The binder covers a patch of proteasome assembly chaperone 3 where the C-terminal helix lies beside a strand from near the N-terminus, a surface that mixes hydrophobic, polar and charged side chains. The binder is a nanobody, with three variable loops (CDR1, CDR2 and CDR3) on a supporting framework.

Target sequence: MAASVDDTRSKFPVSTNQVAYEVNGIPSEIVVSQFTDKLFIVVTQYKKIGTVLQINKEVILDEMQQASTVYNIKVLLGKDEPLTHVIAKNLTSEINTNKQIILTVALKDSSPQTVKILKSLIKDCVC

Starting nanobody: QVQLQESGGGLVQAGGSLRLSCAASGSVSFFFTMGWYRQAPGKQRELVAAIRPSGRTEYANSVKGRFTISRDNAANTVYLQMNSLKPEDTAVYYCNVEALPDYDDSEDYWGQGTQVTVSS

Computed backbone of the complex, before any changes:
């Protein structure tokens, strides 16, 4: 398992964190796997993958040294609807990363309260 | 509104053990960080241990290796197993939970406190 030649690569091995929580009466599961170049996130209330999205976040500074984040969201599998992008942005909004995010989403309940709770659980699993 | 039911305090001899429990309930159904703070007479309230829904924990240096925090997400209950108790652990222990109400910012809720007294 451990290789002395690749100590730098082992500083950031694949890690997987998960949480199961009943959100507004609906069993919900989140799995986060961290790779060197990607962050893989599964959010499901159906025990299936659902919609697959690629998310790239870029932090830019304006002239007033204010940071802002630009989201590039591409639906790789599933329906590409405006709500899909809103949910994906909200679920990943508190993750501080420059890695590409691969997000899979299968929700029974996409209400703002449920999305807020899931966002907090995703952050819990990333850190 | 959130209600916290604390139990498990009391008087114990040095070297003994106690287990604190805190069950959270109410109109808010999601509790993020749950934990315990303590306050000894004349001292400021300090963090003892905290636990997040994923099971990630934080401990004060003075209790590491002696205290174990755990939680049951289904019951919204947090536990503090306190082993190898010392007279310095004597304090009122307060349950603290971070709740996310409907759409707004998180709010902290505090228990009434339970006395833990460790005799030498």
């Amino acid at each position: 398992m451990a290789a002395s030649v690749d100590d730098t690569r082992s500083k950031f091995p694949v890690s997987t964190n998960q949480v199961a929580y009943e959100v507004n009466g609906i069993p919900s599961e989140i799995v986060v796997s961290q790779f060197t170049d990607k962050l893989f996130i599964v959010v499901t209330q159906y025990k299936k993958i659902g919609t697959v999205l690629q998310i790239n976040k870029e932090v830019i500074l304006d002239e007033m040294q204010q940071a802002s984040t630009v989201y590039n969201i591409k639906v790789l599998l599933g329906k590409d609807e405006p709500l899909t992008h809103v949910i994906a942005k909200n679920l990943t909004s508190e993750i501080n990363t420059n890695k590409q995010i691969i997000l899979t989403v299968a929700l029974k309940d996409s209400s703002p309260q449920t999305v807020k709770i899931l966002k907090s659980l995703i952050k819990d699993c990333v850190c | 509104q959130v209600q916290l039911q604390e139990s498990g305090g009391g008087l114990v001899q040095a070297g003994g053990s106690l287990r604190l429990s805190c069950a959270a309930s109410g109109s808010v159904s999601f509790f993020f960080t749950m934990g315990w703070y303590r306050q000894a007479p004349g001292k400021q309230r300090e963090l003892v241990a905290a636990i997040r829904p994923s099971g990630r924990t934080e401990y004060a240096n003075s209790v590491k290796g002696r205290f174990t925090i755990s939680r049951d997400n289904a019951a919204n209950t947090v536990y503090l197993q306190m082993n190898s108790l010392k007279p310095e652990d004597t304090a009122v222990y307060y349950c603290n939970v971070e709740a996310l109400p409907d759409y707004d910012d998180s709010e902290d809720y505090w228990g009434q406190g339970t006395q833990v007294t460790v005799s030498s």

All structures and changes in binding described here are computed predictions, not measurements. Residues are numbered sequentially along each chain, not by an antibody scheme. Edits are always to the binder, and each trial is compared with the parent sequence, the best design up to that point.

Problem: Trial 1 makes the edit Arg56Trp in CDR2. What follows when an aromatic ring replaces a positive charge?

Solution: Predicted affinity decreases, and the edit is dropped. Arg56 lies against the target's last residue, Cys127, and hydrogen-bonds to its backbone. The variant cannot be placed reliably on the target, so its contacts are unknown, but a flexible, positive side chain probably suits this chain end better than a rigid ring.

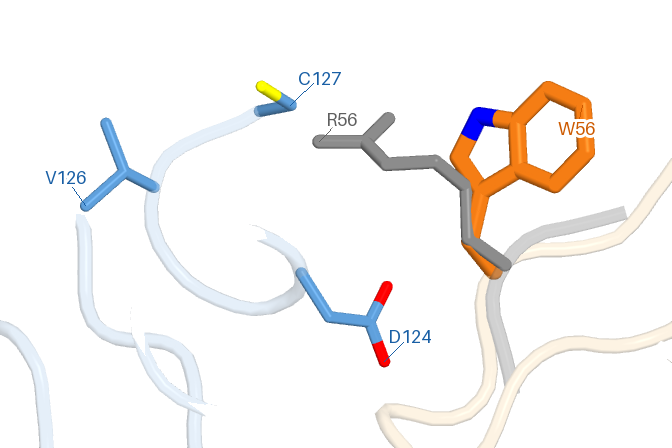
Arg56Trp, with the old side chain in gray, the new one in orange, and target Asp124, Val126 and Cys127 in blue. These views use one predicted model apiece and draw its polar contacts as dashes; the text counts only contacts that most of the models share.

Problem: Trial 2 combines Ser29Asn in CDR1 with Arg56Glu. How does the pair fare?

Solution: The predicted loss is large, so the parent sequence stays. Ser29 only brushes target Tyr21 and Asn24, whereas Arg56 donates a hydrogen bond that a glutamate side chain cannot. Negative charge may also be unwelcome near target Asp124, though no dependable structure emerges and the edits cannot be separated.

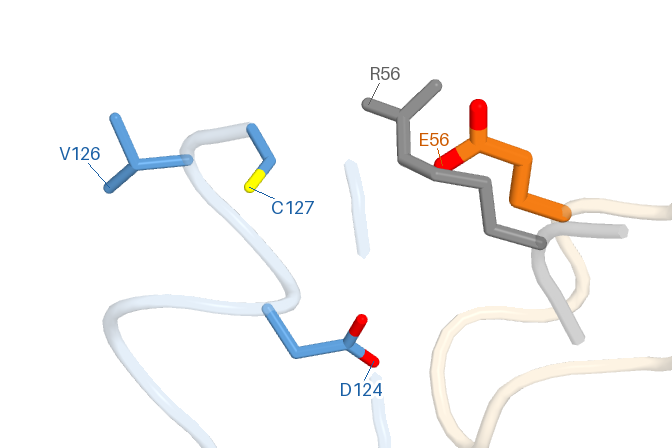
Arg56Glu beside target Asp124, Val126 and Cys127.

Problem: What do three aromatic replacements, Ser29Trp and Phe30Tyr in CDR1 and Ser54Tyr in CDR2, do in trial 3?

Solution: The modelled interaction gets much weaker, and none is kept. In the parent sequence, Phe30 rests on target Tyr21, Ile117 and Leu121, while Ser54 hydrogen-bonds to target Asp124 through both backbone and side chain. Extra bulk could disturb either site, but the variant's placement is too uncertain to tell.

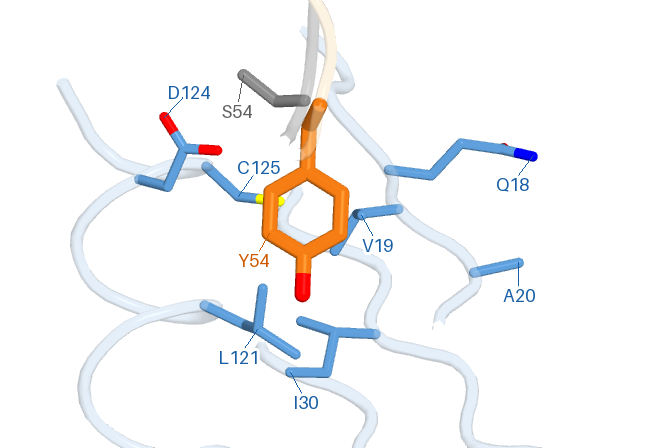
Ser54Tyr laid onto the parent sequence's pose, near target Val19, Leu121 and Asp124.

Problem: Trial 4 pairs Ser54Tyr with Arg56Trp. What happens with both rings in CDR2?

Solution: Predicted affinity decreases sharply, and the pair is discarded. Both original side chains hydrogen-bond to the target, at Asp124 and Cys127 respectively, and the variant finds no convincing alternative fit. The loss exceeds that of Arg56Trp alone, suggesting that tyrosine adds its own cost, perhaps through crowding.

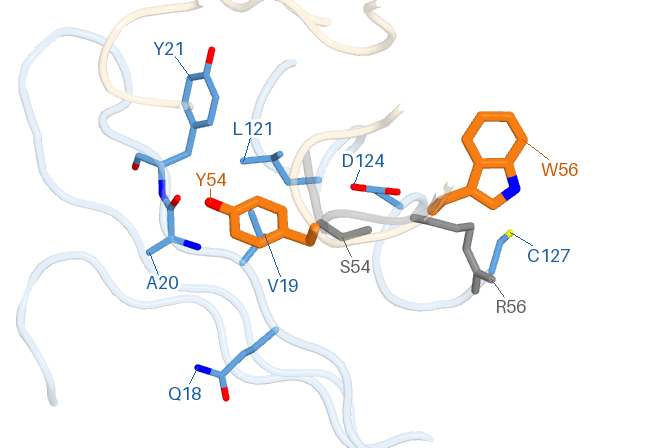
Ser54Tyr and Arg56Trp laid onto the parent sequence's pose, near target Val19, Asp124 and Cys127.

Problem: How does the design respond in trial 5 to Ser54Arg together with Asp102Tyr in CDR3?

Solution: These edits are predicted to diminish binding greatly and are not kept. Asp102 only grazes target Gln113 and Lys116. Arginine might seem a natural partner for target Asp124, but it may be too long to reproduce the close hydrogen bonds of Ser54. With no trustworthy structure, either edit could be responsible.

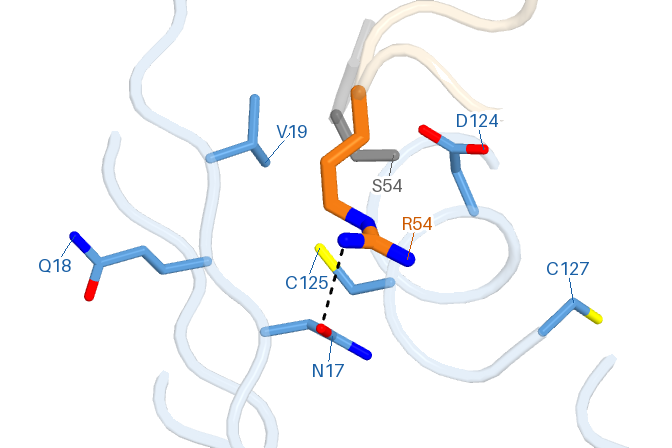
Ser54Arg with target Gln18, Val19, Asp124 and Cys125.

Problem: Trial 6 makes Leu100His in CDR3. What does a more polar side chain do here?

Solution: Predicted affinity increases, and His100 enters the parent sequence. Leu100 makes only glancing contact with target Ser120, and histidine has no consistent partner on the target. The contacts therefore do not explain the gain.

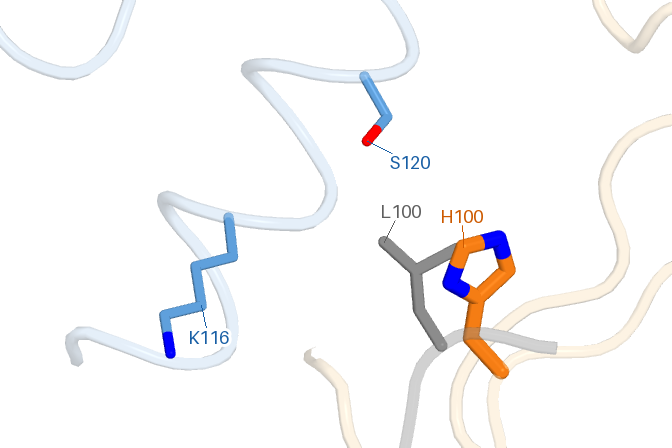
Leu100His near target Lys116 and Ser120.

Problem: Trial 7 makes Phe30Leu and Arg56Lys, preserving hydrophobicity at one position and charge at the other. What is the result?

Solution: The modelled interaction gets stronger, and both edits carry forward. Phe30 touches target Tyr21, Ile117, Ser120 and Leu121; the smaller leucine keeps Tyr21 and Leu121, while binder Ser29 now settles against target Ile117. Lys56 retains arginine's packing and hydrogen bond at target Cys127. Leucine may let CDR1 sit more snugly, but neither edit can be credited alone.

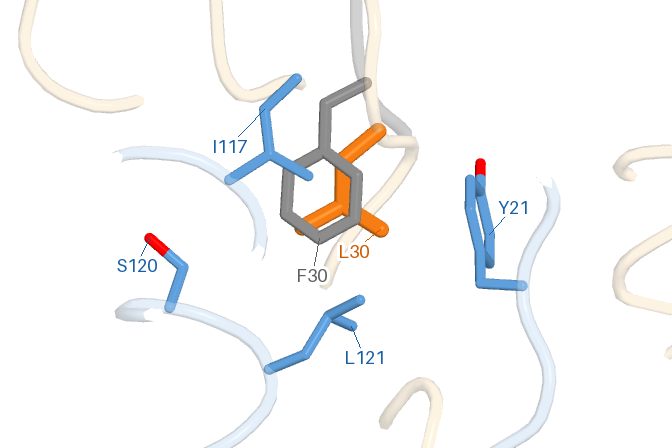
Phe30Leu among target Tyr21, Ile117, Ser120 and Leu121.

Problem: What comes of trial 8, with Thr33Arg in CDR1 and Pro101Gly and Asp104Ser in CDR3?

Solution: There is a predicted gain, and all three join the parent sequence. Pro101 and Asp104 scarcely reach target Lys116, whereas Gly101 and Ser104 both hydrogen-bond to it through their backbones. A more flexible loop may turn its carbonyls toward the lysine more easily. Position 33 has no stable target contact before or after, and each edit's share is unknown.

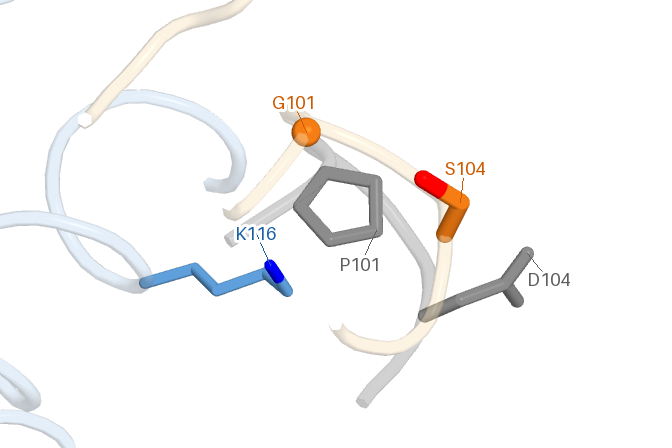
Pro101Gly and Asp104Ser with target Lys116.

Problem: Trial 9 changes CDR2 with Pro53Asp. How does an acid compare with the proline ring?

Solution: Predicted affinity decreases steeply, so proline stays. Pro53 sits against target Leu121, and the variant has no well-defined bound position. Aspartate probably puts charge against a hydrophobic surface while also removing the ring's restraint on the loop.

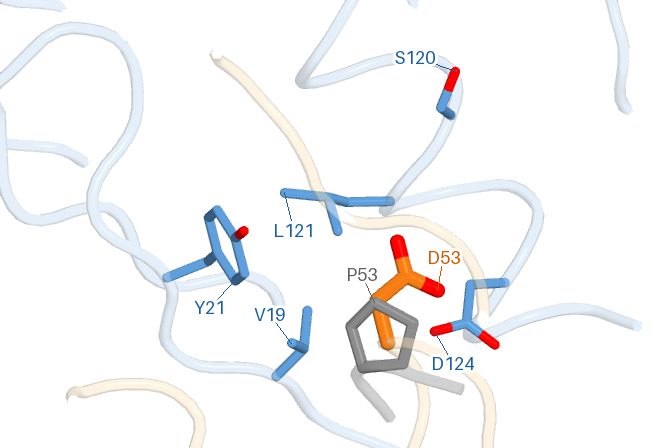
Pro53Asp laid onto the parent sequence's pose, near target Tyr21, Leu121 and Asp124.

Problem: Trial 10 restores phenylalanine with Leu30Phe and lengthens an acid with Asp102Glu. What is the effect?

Solution: The modelled interaction gets weaker, and neither edit is retained. Leu30 by now contacts target Tyr21, Ile117 and Leu121, and phenylalanine trades Leu121 for Ser120. Glu102 still leans on target Gln113 but lacks the hydrogen bond from Asp102 to target Asn24. Either change could contribute.

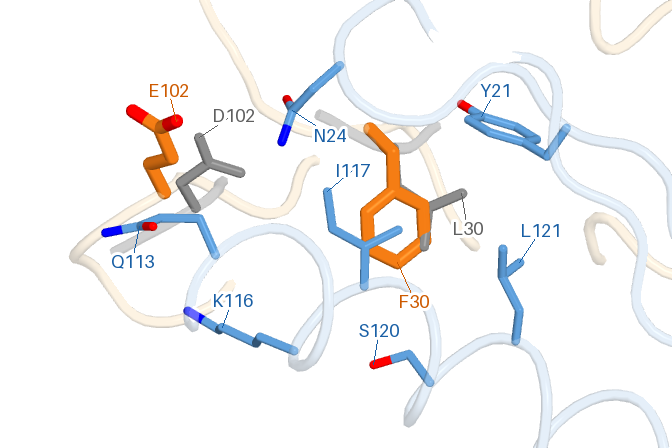
Leu30Phe and Asp102Glu with target Tyr21, Asn24, Gln113, Ile117 and Leu121.

Problem: In trial 11, Phe32Trp in CDR1 accompanies Arg52His in CDR2. How does this variant compare?

Solution: It brings a large predicted loss and is set aside. Arg52 packs against target Asp124, forms a salt bridge with it and hydrogen-bonds to the backbone of target Cys127. The shorter, mostly neutral histidine hardly meets Asp124, and binder Lys56 loses its bond to the backbone of target Cys125. Trp32 keeps phenylalanine's contact with target Asp124 and adds Ser120, so losing arginine is the likelier cause, though it is not tested alone.

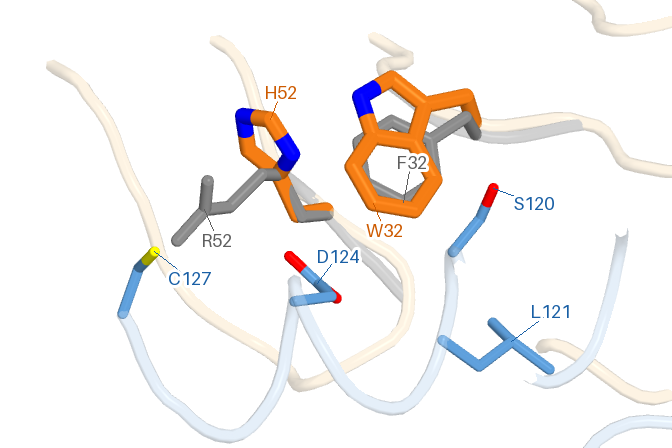
Phe32Trp and Arg52His with target Ser120, Asp124 and Cys127.

Problem: What happens in trial 12, when Asp102Ser removes a negative charge from CDR3?

Solution: Predicted affinity is essentially unchanged, and the parent sequence keeps aspartate. Serine preserves the packing against target Gln113 but gives up the hydrogen bond to target Asn24. Binder Ser29 picks up a bond to that same asparagine, which may compensate.

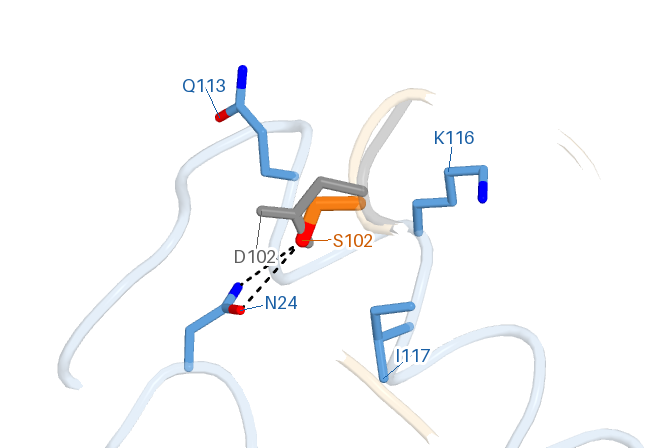
Asp102Ser near target Asn24, Gln113 and Lys116.

Problem: Trial 13 makes the binder more positive through Phe32Arg and Asp102Asn. What does that do?

Solution: The pair is predicted to diminish binding and is dropped. Where Phe32 simply rests on target Asp124, arginine forms a salt bridge with it and touches target Ser120. Asn102 keeps aspartate's contacts and adds a backbone hydrogen bond to target Lys116, while binder His100 bonds to target Ser120. However, binder Arg52 loses its packing on target Asp124 and its bond to target Cys127, and binder Ser54 loses its backbone bond to Asp124. The new arginine may compete with CDR2 for the same acid.

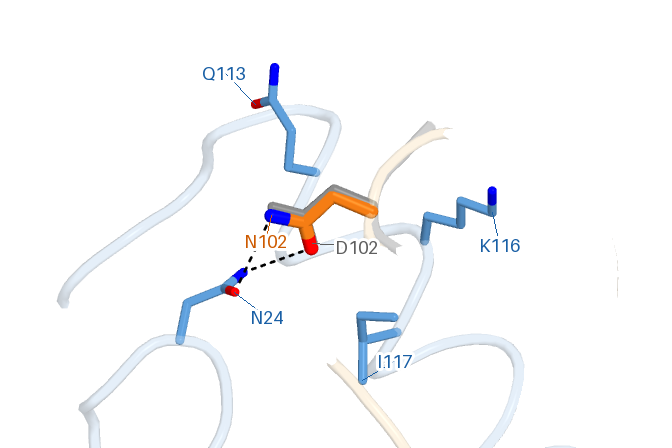
Asp102Asn near target Asn24, Gln113 and Lys116.

Problem: Trial 14 edits all three loops, with Phe31Val, Ser54Lys and Gly101Tyr. How does the design fare?

Solution: The modelled interaction gets far weaker, leaving the parent sequence in place. The original residues use their backbones to hydrogen-bond to target Tyr21, Asp124 and Lys116, respectively, and Ser54 also uses its hydroxyl. New side chains could distort that geometry, but no reliable complex is available to single out a cause.

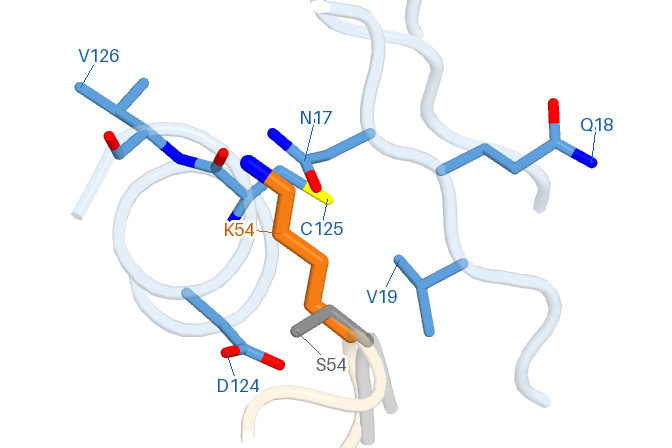
Ser54Lys laid onto the parent sequence's pose, near target Gln18, Val19 and Asp124.

Problem: What is the effect of Pro53Gly, which removes the side chain altogether, in trial 15?

Solution: A large predicted loss follows, and proline is retained. Glycine has nothing to replace the ring's contact with target Leu121, and the variant's placement is uncertain. Since no charge is introduced, this result and Pro53Asp together suggest that proline's packing or rigidity matters in itself.

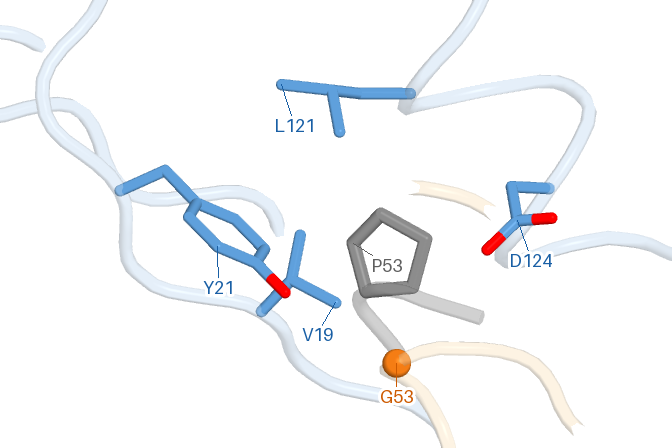
Pro53Gly with target Val19, Tyr21 and Leu121.

Problem: Trial 16 joins Pro53Ala to Gly101Glu and Tyr103Ser in CDR3. What results?

Solution: Predicted affinity decreases greatly, and none carries forward. Ala53 touches target Tyr21 instead of Leu121, and binder framework residue Asn76 loses its hydrogen bond to that tyrosine. Despite its complementary charge, Glu101 only skims target Lys116, without glycine's backbone bond. Ser103 loses tyrosine's packing and hydrogen bond at target Gln113. The cost may be spread over all these sites.

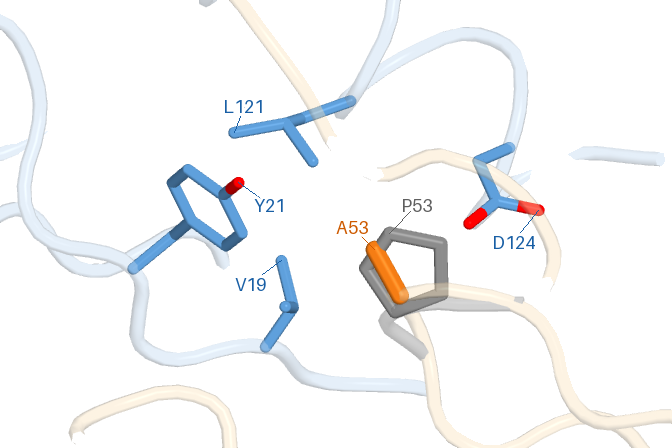
Pro53Ala with target Val19, Tyr21 and Leu121.

Problem: How do Phe32Lys, Asp102Leu and Tyr103His act together in trial 17?

Solution: They are predicted to diminish binding severely and are rejected. Lys32 gives up the packing on target Asp124 and merely brushes Ser120. Leu102 exchanges contacts with target Asn24 and Gln113 for a faint touch on Lys116, and His103 loses tyrosine's hold on target Gln113. Each position sheds contacts, so no single edit can be blamed.

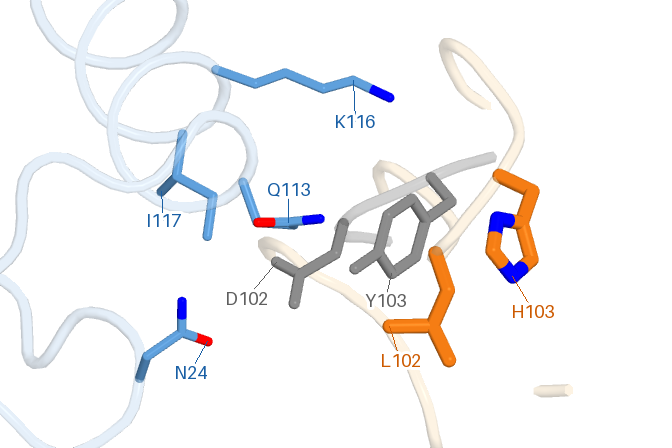
Asp102Leu and Tyr103His near target Asn24, Gln113 and Lys116.

The best design overall comes from trial 8 and carries Phe30Leu, Thr33Arg, Arg56Lys, Leu100His, Pro101Gly and Asp104Ser. Its predicted binding is far stronger than that of the starting nanobody, and its interface is modelled with confidence.

Final sequence: QVQLQESGGGLVQAGGSLRLSCAASGSVSLFFRMGWYRQAPGKQRELVAAIRPSGKTEYANSVKGRFTISRDNAANTVYLQMNSLKPEDTAVYYCNVEAHGDYSDSEDYWGQGTQVTVSS

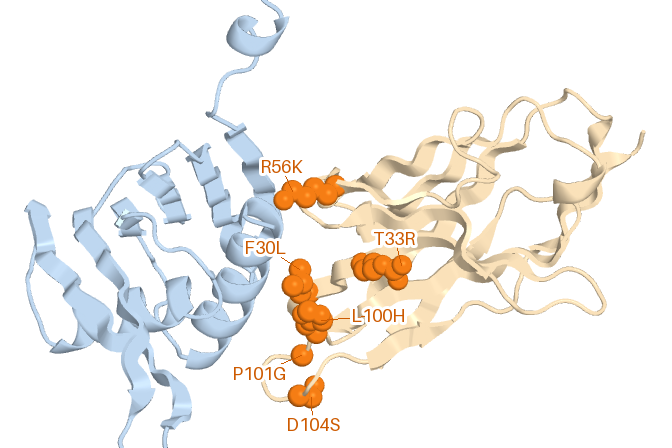
The whole final complex, with the target in pale blue, the binder in pale orange and the side chains that differ from the start as orange spheres.

On this target, the predictions favor a CDR2 that grips the end of the helix. Binder Arg52 supplies a salt bridge to target Asp124, the small Ser54 hydrogen-bonds to the same acid, and a long, positive side chain at 56 reaches the target backbone around Cys127. Next to these, binder Pro53 and Leu30 cover the hydrophobic patch of target Tyr21, Ile117 and Leu121. Binder Phe32 rests on target Asp124, while the binder's Phe31 backbone and framework Asn73 and Asn76 engage target Tyr21.

In CDR3, the predictions favor small residues at 101 and 104 that offer their backbones to target Lys116, tyrosine at 103 against target Gln113, and histidine over leucine at 100. Position 102 accepts either aspartate or serine. They argue most directly against replacing Pro53 or putting tryptophan at 56. From combined edits, they also suggest avoiding bulky residues at 54, an acid at 56, a positive charge at 32 and the loss of Arg52.